# Mutating a minibinder against a ferritin family protein

Target, a ferritin family protein from a Bacillota bacterium: MGNILKFALQMELDGKNFYHKLALHVKDSSHKKALLSLANDEEKHYHQIKAMLETDLNKDLDTEQLVGLQNVFQEQVFVVDYEQLSIIEIYQLALRFEELSVLFYRELAANSMDKAVKTVFIQLSEEEEMHRLQIWQLIQLLNRPEEWYPYLDL

Starting binder, 67 residues in three helices: MSENLDIVRFFLSIAEKSEYSAEILFDVFTVNYGLGIEFGSEIKSAEDFIEYLRELARRFEEEERRQ

Co-folded model of the target and the binder:
């Protein structure tokens, strides 16, 4: 469990950086703000998990020694070319990341023996599910057929 | 390398729960989404990815036994 929790900290850092990178490649200010809001939420999750670990260990955690995905898989990480992605494709990447995050925190909750820790991971999984739904809804709106627009008095 | 084994086993437990969870892990970690990892072996499906994780776990387990 301790190794997986340290890995969760790295995933939150990767998630924050992921959303920051997406926001850099988006020109529309509303979409950029949405992506930056997601990055801020990932940073909040990082601090929540870090504080929980440091309280349980009764010491400061050295975050410079976190295990990354490249170390686990012993493979080279390739660079995604975000410059060629449409706004819908950018949100599709975000959607998959949130779907993983939901599955990840649900598994952490299922494997937690401490009730307080389990409750935190359940709450985190629910927050990621809200992000997933919001992104999914935004993708549906962006894909809406033009012919339906005149009939909507919104 | 017990940290790596713990993490691989954790992802296996997620991938083995359902076809959906396996597809999500495959999509996120391979060619389609933001944490793309270039694998040395041909991984073209979620089933290939699960088998890769199983092989990786076996390698880490063997390394622990030899130490």
């Amino acid at each position: 469990m301790g190794n997986i929790l340290k890995f969760a900290l790295q995933m939150e850092l990767d998630g924050k950086n992921f959303y920051h990178k997406l926001a850099l490649h988006v020109k529309d200010s509303s979409h950029k703000k949405a992506l930056l809001s997601l990055a801020n939420d990932e940073e909040k999750h990082y601090h929540q998990i870090k504080a929980m670990l440091e309280t349980d260990l009764n010491k400061d955690l050295d975050t410079e020694q976190l295990v990354g995905l490249q170390n686990v898989f012993q493979e080279q990480v390739f660079v995604v070319d975000y410059e060629q992605l449409s706004i819908i494709e950018i949100y599709q990447l975000a959607l998959r990341f949130e779907e993983l995050s939901v599955l990840f925190y649900r598994e952490l909750a299922a494997n937690s023996m401490d009730k307080a820790v389990k409750t935190v991971f359940i709450q985190l999984s629910e927050e990621e599910e809200m992000h997933r739904l919001q992104i999914w809804q935004l993708i549906q709106l962006l894909n809406r057929p033009e012919e339906w627009y005149p009939y909507l008095d919104l | 390398m017990s940290e790596n084994l713990d993490i691989v086993r954790f992802f296996l437990s997620i991938a083995e729960k359902s076809e959906y969870s396996a597809e999500i892990l495959f999509d996120v970690f391979t060619v389609n989404y933001g944490l793309g990892i270039e694998f040395g072996s041909e991984i073209k499906s979620a089933e290939d990815f699960i088998e890769y994780l199983r092989e990786l776990a076996r390698r880490f387990e063997e390394e622990e036994r030899r130490q």

The site is largely helical, with hydrophobic side chains bordered by charged ones. Binder helix 1 covers target Ile4, Phe7 and Phe104 and makes polar contacts with Glu107. Helix 2 follows target Leu93, Arg96, Glu99, Leu100 and Leu103, while the next loop and helix 3 gather around target Phe73. All structures and binding effects here are computed, not measured.

## 1. Y20F and S21L

Binder Tyr20 hydrogen-bonds to target Glu99 and rests on Leu103, which binder Ser21 grazes. The mutant is predicted to be severely damaging and has no reliable binding pose. The lost hydroxyl or the bulkier leucine could be responsible. The starting design remains the running best.

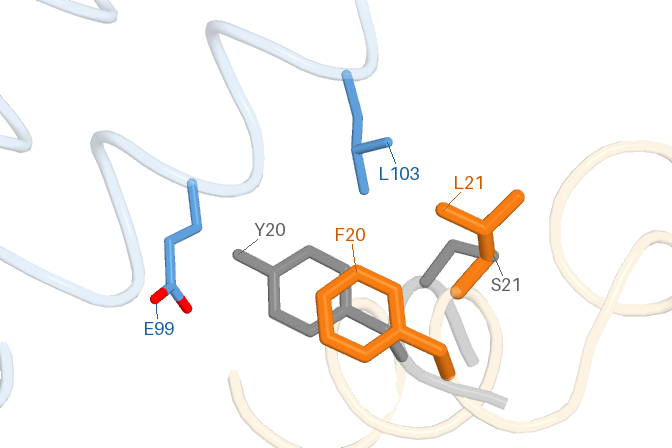
Y20F and S21L near target Glu99 and Leu103, with old side chains gray, new ones orange and target residues blue. The close-ups each come from a single predicted structure, whose polar contacts are dashed; the text counts only contacts that most of the models share.

## 2. L25E and Y33E

Binder Leu25 touches target Leu100, and binder Tyr33 lies against target Leu93 and Arg96. Together the mutations are predicted to be very damaging, leaving the binder's placement uncertain. Burying carboxylates against leucines is probably costly, though neither change is isolated.

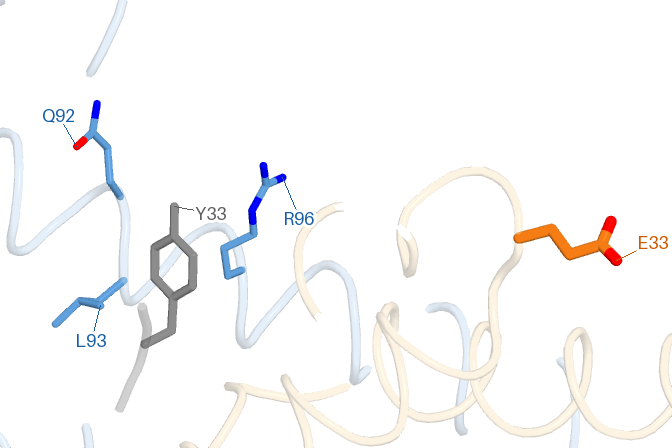
Y33E overlaid on the earlier pose, with target Gln92, Leu93 and Arg96.

## 3. L53V

In binder helix 3, Leu53 presses on target Phe73. Valine is predicted to be tolerated, without displacing the running best. It scarcely reaches the ring, and some binder loop contacts also disappear. Neighbouring side chains may cover Phe73 well enough.

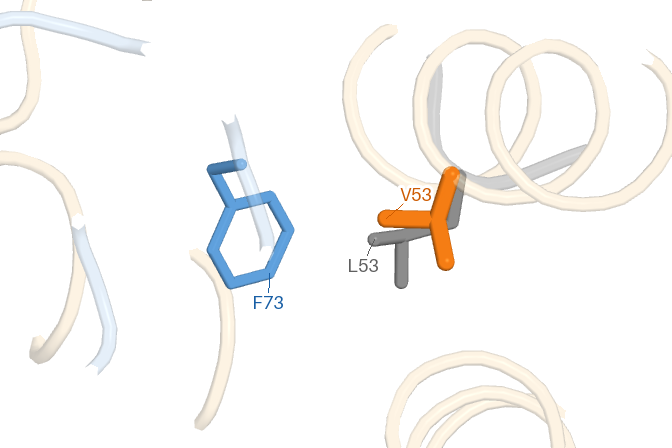
L53V beside target Phe73.

## 4. L35M

Leu35, in the binder loop, meets target Leu69. The mutation is predicted to be tolerated but is not kept. Methionine finds no lasting partner, suggesting that the original contact contributes little.

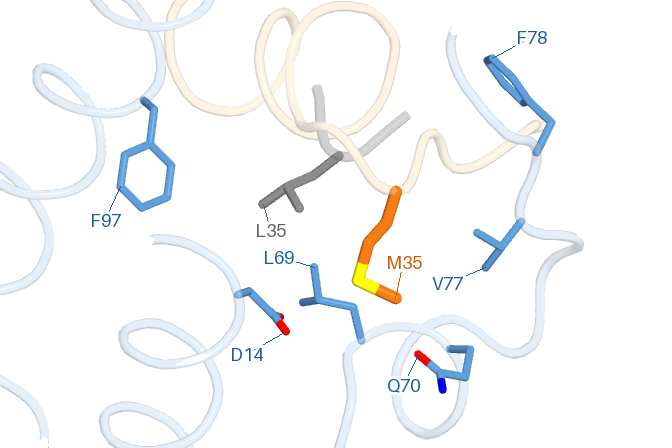
L35M with target Leu69, Val77, Phe78 and Phe97.

## 5. L25R and V31I

Binder Leu25 sits against target Leu100, while binder Val31 has no regular partner. This pair is predicted to be severely damaging, and no dependable pose emerges. Both charges at position 25 now accompany large losses, suggesting a need for hydrophobicity, although each comes with a second mutation.

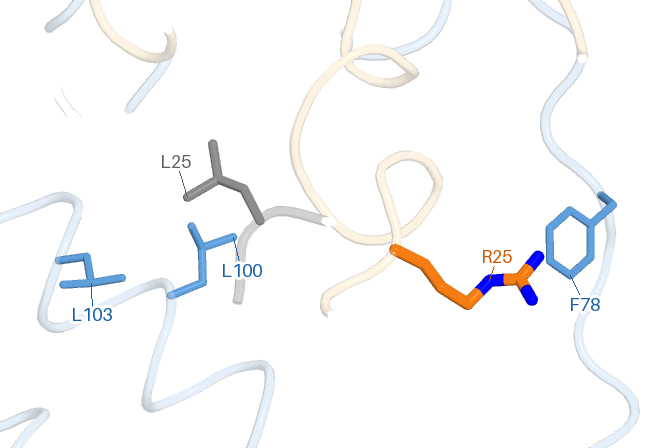
L25R overlaid on the earlier pose, with target Phe78, Leu100 and Leu103.

## 6. E3T, I24N and L35W

Binder Glu3 touches target Asn3 and Val67; binder Ile24 spans target Arg96, Glu99, Leu100 and Leu103; binder Leu35 meets target Leu69. The combination is predicted to be damaging.

Thr3 keeps the same partners and Trp35 adds target Met11 and Leu100, but Asn24 retains only Leu103. Nearby hydrophobic contacts also fade. Polar asparagine is a plausible, unproven cause.

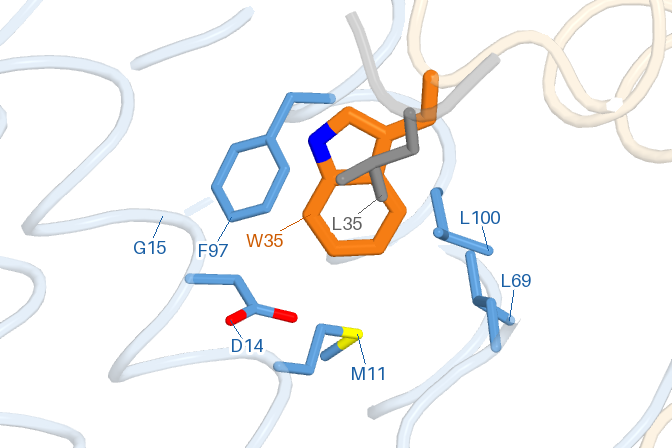
L35W with target Met11, Leu69, Phe97 and Leu100.

## 7. F60I

Phe60, in binder helix 3, only brushes target Val72 and Gln74. Isoleucine is predicted to be tolerated, and the running best stands. The new side chain has no persistent target contact, consistent with a peripheral position.

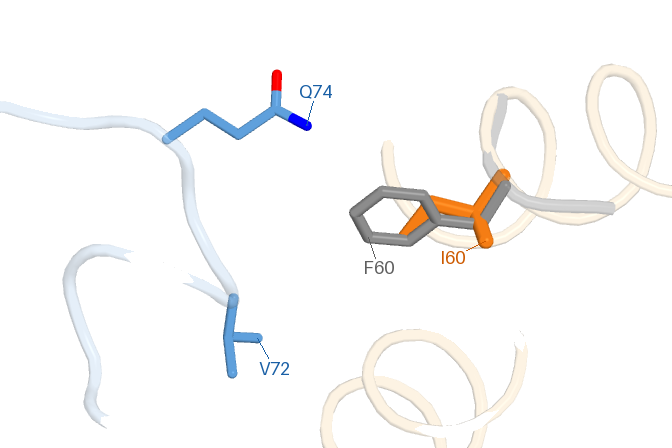
F60I near target Val72 and Gln74.

## 8. Y20F

This mutation removes only the hydroxyl of binder Tyr20, which bonds to target Glu99 while the ring rests on Leu103. It is predicted to be severely damaging, with no trustworthy pose. Y20F is thus enough to account for mutant 1. In this design, position 20 may need a polar group, though not necessarily that particular bond.

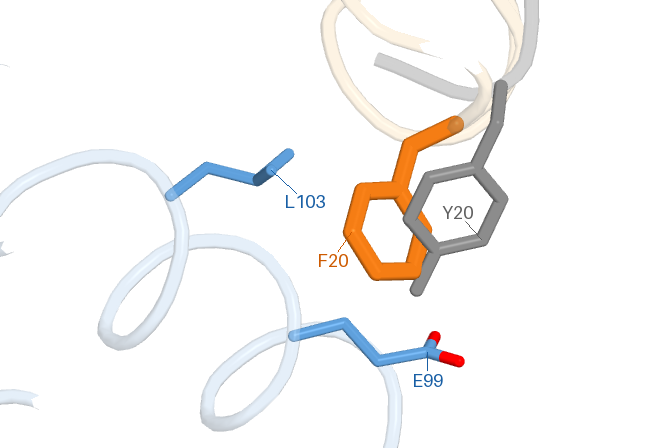
Y20F overlaid on the earlier pose, with target Glu99 and Leu103.

## 9. E3Q and L53K

Binder Glu3 contacts target Asn3 and Val67, and binder Leu53 contacts target Phe73. Changing both is predicted to be highly damaging, and the complex is left undefined. Lysine is the likelier cause, since it brings charge into a hydrophobic cluster that accepts valine.

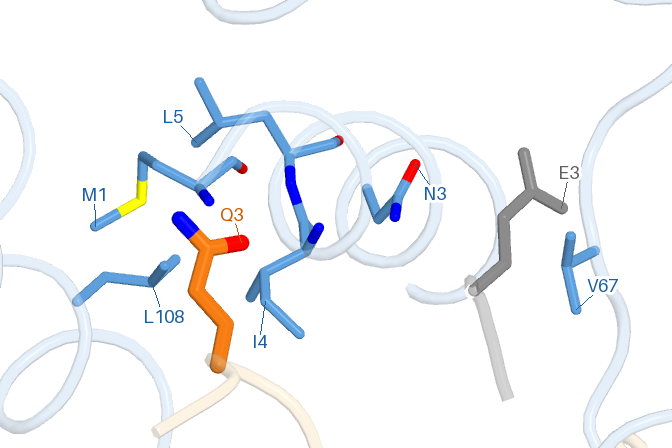
E3Q overlaid on the earlier pose, with target Asn3, Ile4 and Val67.

## 10. Y20F and Y33F

Binder Tyr20 bonds to target Glu99, and binder Tyr33 leans on target Leu93 and Arg96. Removing both hydroxyls is predicted to be very damaging, again without a reliable pose. Because Y20F does this alone, we learn little about Y33F.

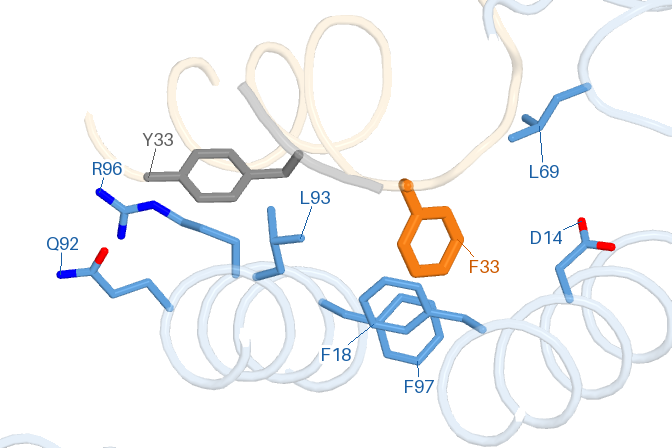
Y33F overlaid on the earlier pose, with target Asp14, Leu93, Arg96 and Phe97.

## 11. F10Q and N32V

Binder Phe10 nestles among target Ile4, Phe104, Glu107 and Leu108, whereas binder Asn32 skims target Leu93. The mutant is predicted to be severely damaging and cannot be placed with confidence. Losing the ring from a mostly nonpolar pocket seems the likelier reason, but valine may contribute.

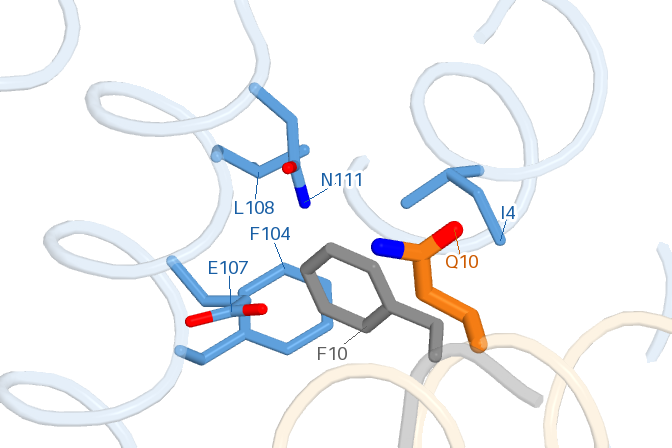
F10Q overlaid on the earlier pose, with target Ile4, Phe104, Glu107 and Leu108.

## 12. I24F

Binder Ile24 fits between target Arg96, Glu99, Leu100 and Leu103. Phenylalanine is predicted to be highly damaging, yielding no convincing pose. Its ring is probably too large. Taken with the asparagine in mutant 6, this suggests a space suited to a compact hydrophobic side chain.

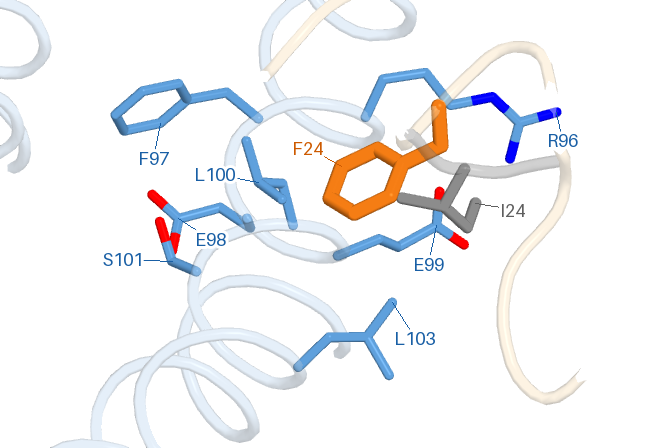
I24F overlaid on the earlier pose, with target Arg96, Glu99, Leu100 and Leu103.

## 13. D27E

Binder Asp27 forms a salt bridge with target Arg96. Lengthening it is predicted to be advantageous, and this mutant becomes the running best.

Glu27 keeps the bridge. Binder Asn32 gains a hydrogen bond to the backbone of target Leu93, and binder Tyr33 reaches target Leu69 and Val77, while some other contacts lapse. The extra methylene may let helix 2 settle differently without separating the charges.

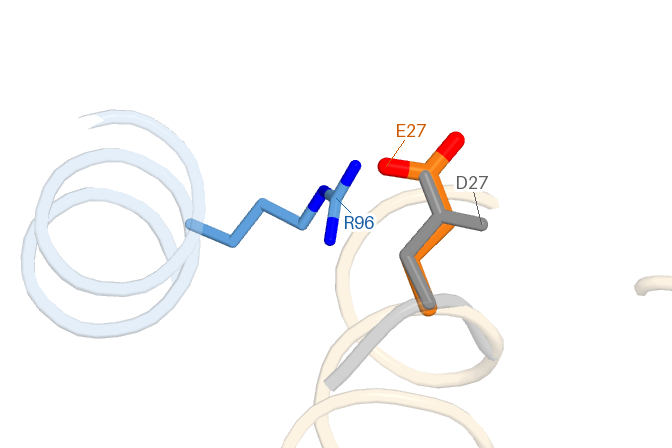
D27E beside target Arg96.

## 14. N32F and Y52I

Binder Asn32 now bonds to the backbone of target Leu93, and binder Tyr52 lies against target Phe73 and Glu75. The pair is predicted to be advantageous and joins D27E in the running best.

Phe32 reaches target Phe18, Val79 and Phe97, and its backbone bonds to that of Val80. Ile52 keeps target Phe73. Filling an aromatic patch plausibly explains the gain, though the two mutations are not separated.

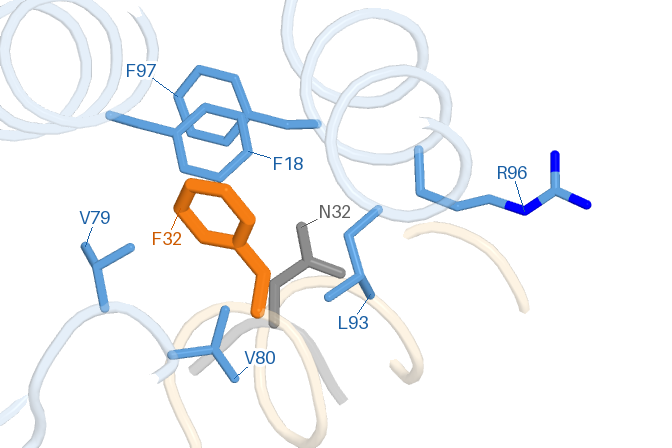
N32F with target Phe18, Val79, Val80, Leu93 and Phe97.

## 15. S2A and V28A

Binder Ser2 grazes target Asn3, and binder Val28 contacts target Arg96, Phe97 and Leu100. Two alanines here are predicted to be damaging and are not kept.

Ala28 retains only target Leu100, binder Ile24 loses some packing, and binder Tyr20 loses its bond to target Glu99. Helix 2 may sit less snugly in this particular combination.

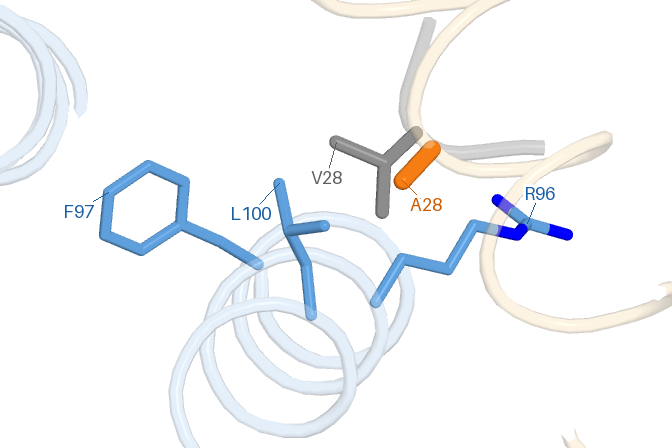
V28A with target Arg96, Phe97 and Leu100.

## 16. Y20E, V28A and V31T

Binder Tyr20 bonds to target Glu99; binder Val28 touches target Arg96, Phe97 and Leu100; binder Val31 touches target Leu93. The triple mutant is predicted to be advantageous and becomes the running best.

Glu20 has no stable partner, Ala28 touches target Arg96 and Leu100, and Thr31 makes only glancing contacts. These contacts do not explain the gain. The Tyr20 bond is evidently dispensable here, and glutamate may supply polarity that phenylalanine lacks. V28A appears in both a loss and a gain, so its company matters.

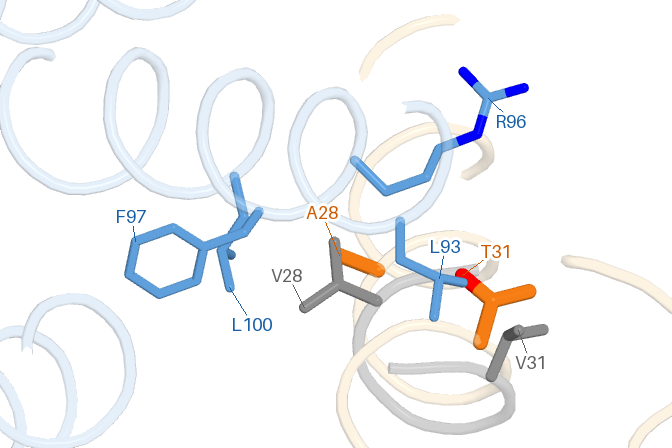
V28A and V31T with target Leu93, Arg96, Phe97 and Leu100.

## 17. E3T, K17R and E38P

Binder Glu3 and Lys17 form salt bridges with target Lys6 and Glu107, respectively, and binder Glu38 touches target Gln76 and Val79. The changes are predicted to be tolerated, leaving the running best in place.

Thr3 trades its bridge for a hydrogen bond to target Asn3, Arg17 preserves its bridge, and Pro38 brushes target Glu75. The preserved and substituted polar contacts may offset the losses.

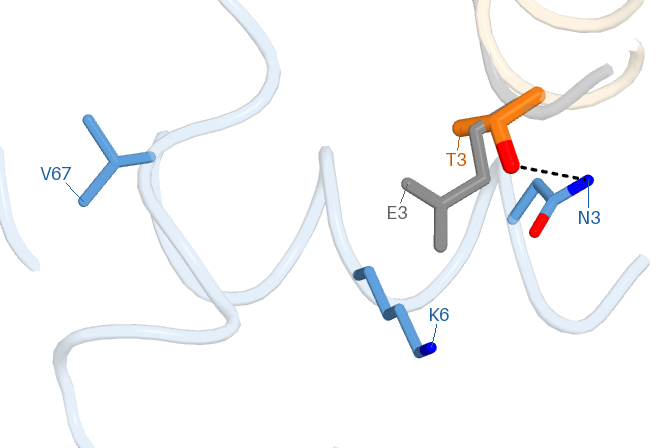
E3T with target Asn3, Lys6 and Val67.

## 18. F29A, G36A and F60Q

Binder Phe29 spans target Leu69, Phe73 and Leu100. The backbone of binder Gly36 bonds to target Glu75, and binder Phe60 skims target Val72. This mutant is predicted to be severely damaging.

None of the new residues holds a target contact. Removing the Phe29 ring probably leaves a cavity, although replacing glycine could also strain the loop.

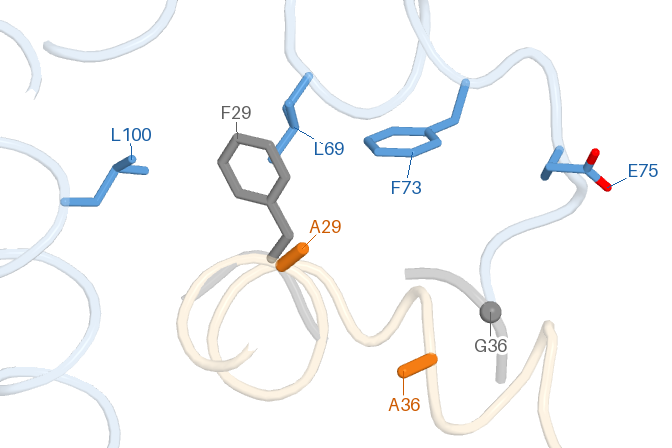
F29A and G36A with target Leu69, Phe73, Glu75 and Leu100.

## What this target wants

The best design overall is mutant 16, carrying Y20E, D27E, V28A, V31T, N32F and Y52I. It is predicted to be far better than the start, with a confidently modelled interface.

Final binder: MSENLDIVRFFLSIAEKSEESAEILFEAFTTFYGLGIEFGSEIKSAEDFIEILRELARRFEEEERRQ

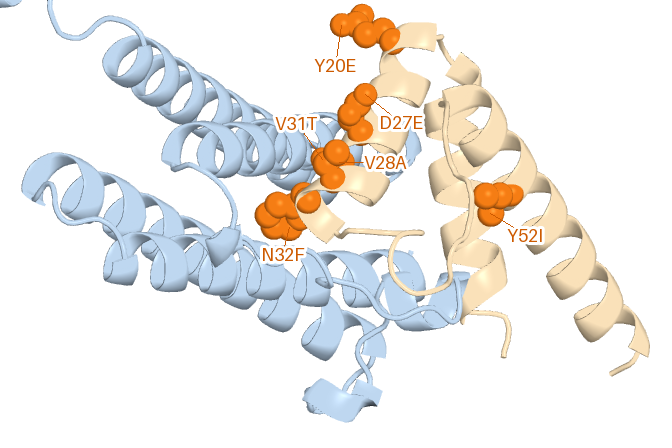
The final complex, with the target pale blue, the binder pale orange and side chains that differ from the start as orange spheres.

The predictions favor aromatic binder residues on three patches: Phe10 by target Phe104 and Leu108, Phe29 across target Leu69, Phe73 and Leu100, and Phe32 by target Phe18 and Phe97. The evidence for each comes from combined mutations. They also favor compact, hydrophobic Ile24 and nonpolar binder residues 49, 52, 53 and 56 around target Phe73.

At the edges, the preferred binder has glutamate at 27 beside target Arg96, a positive charge at 17 for target Glu107, and a polar group at 20. Positions 35 and 60 accept other hydrophobic residues. The predictions argue against phenylalanine at 20 or 24 and, less directly, against charge at 25 or 53 and removal of the rings at 10 or 29.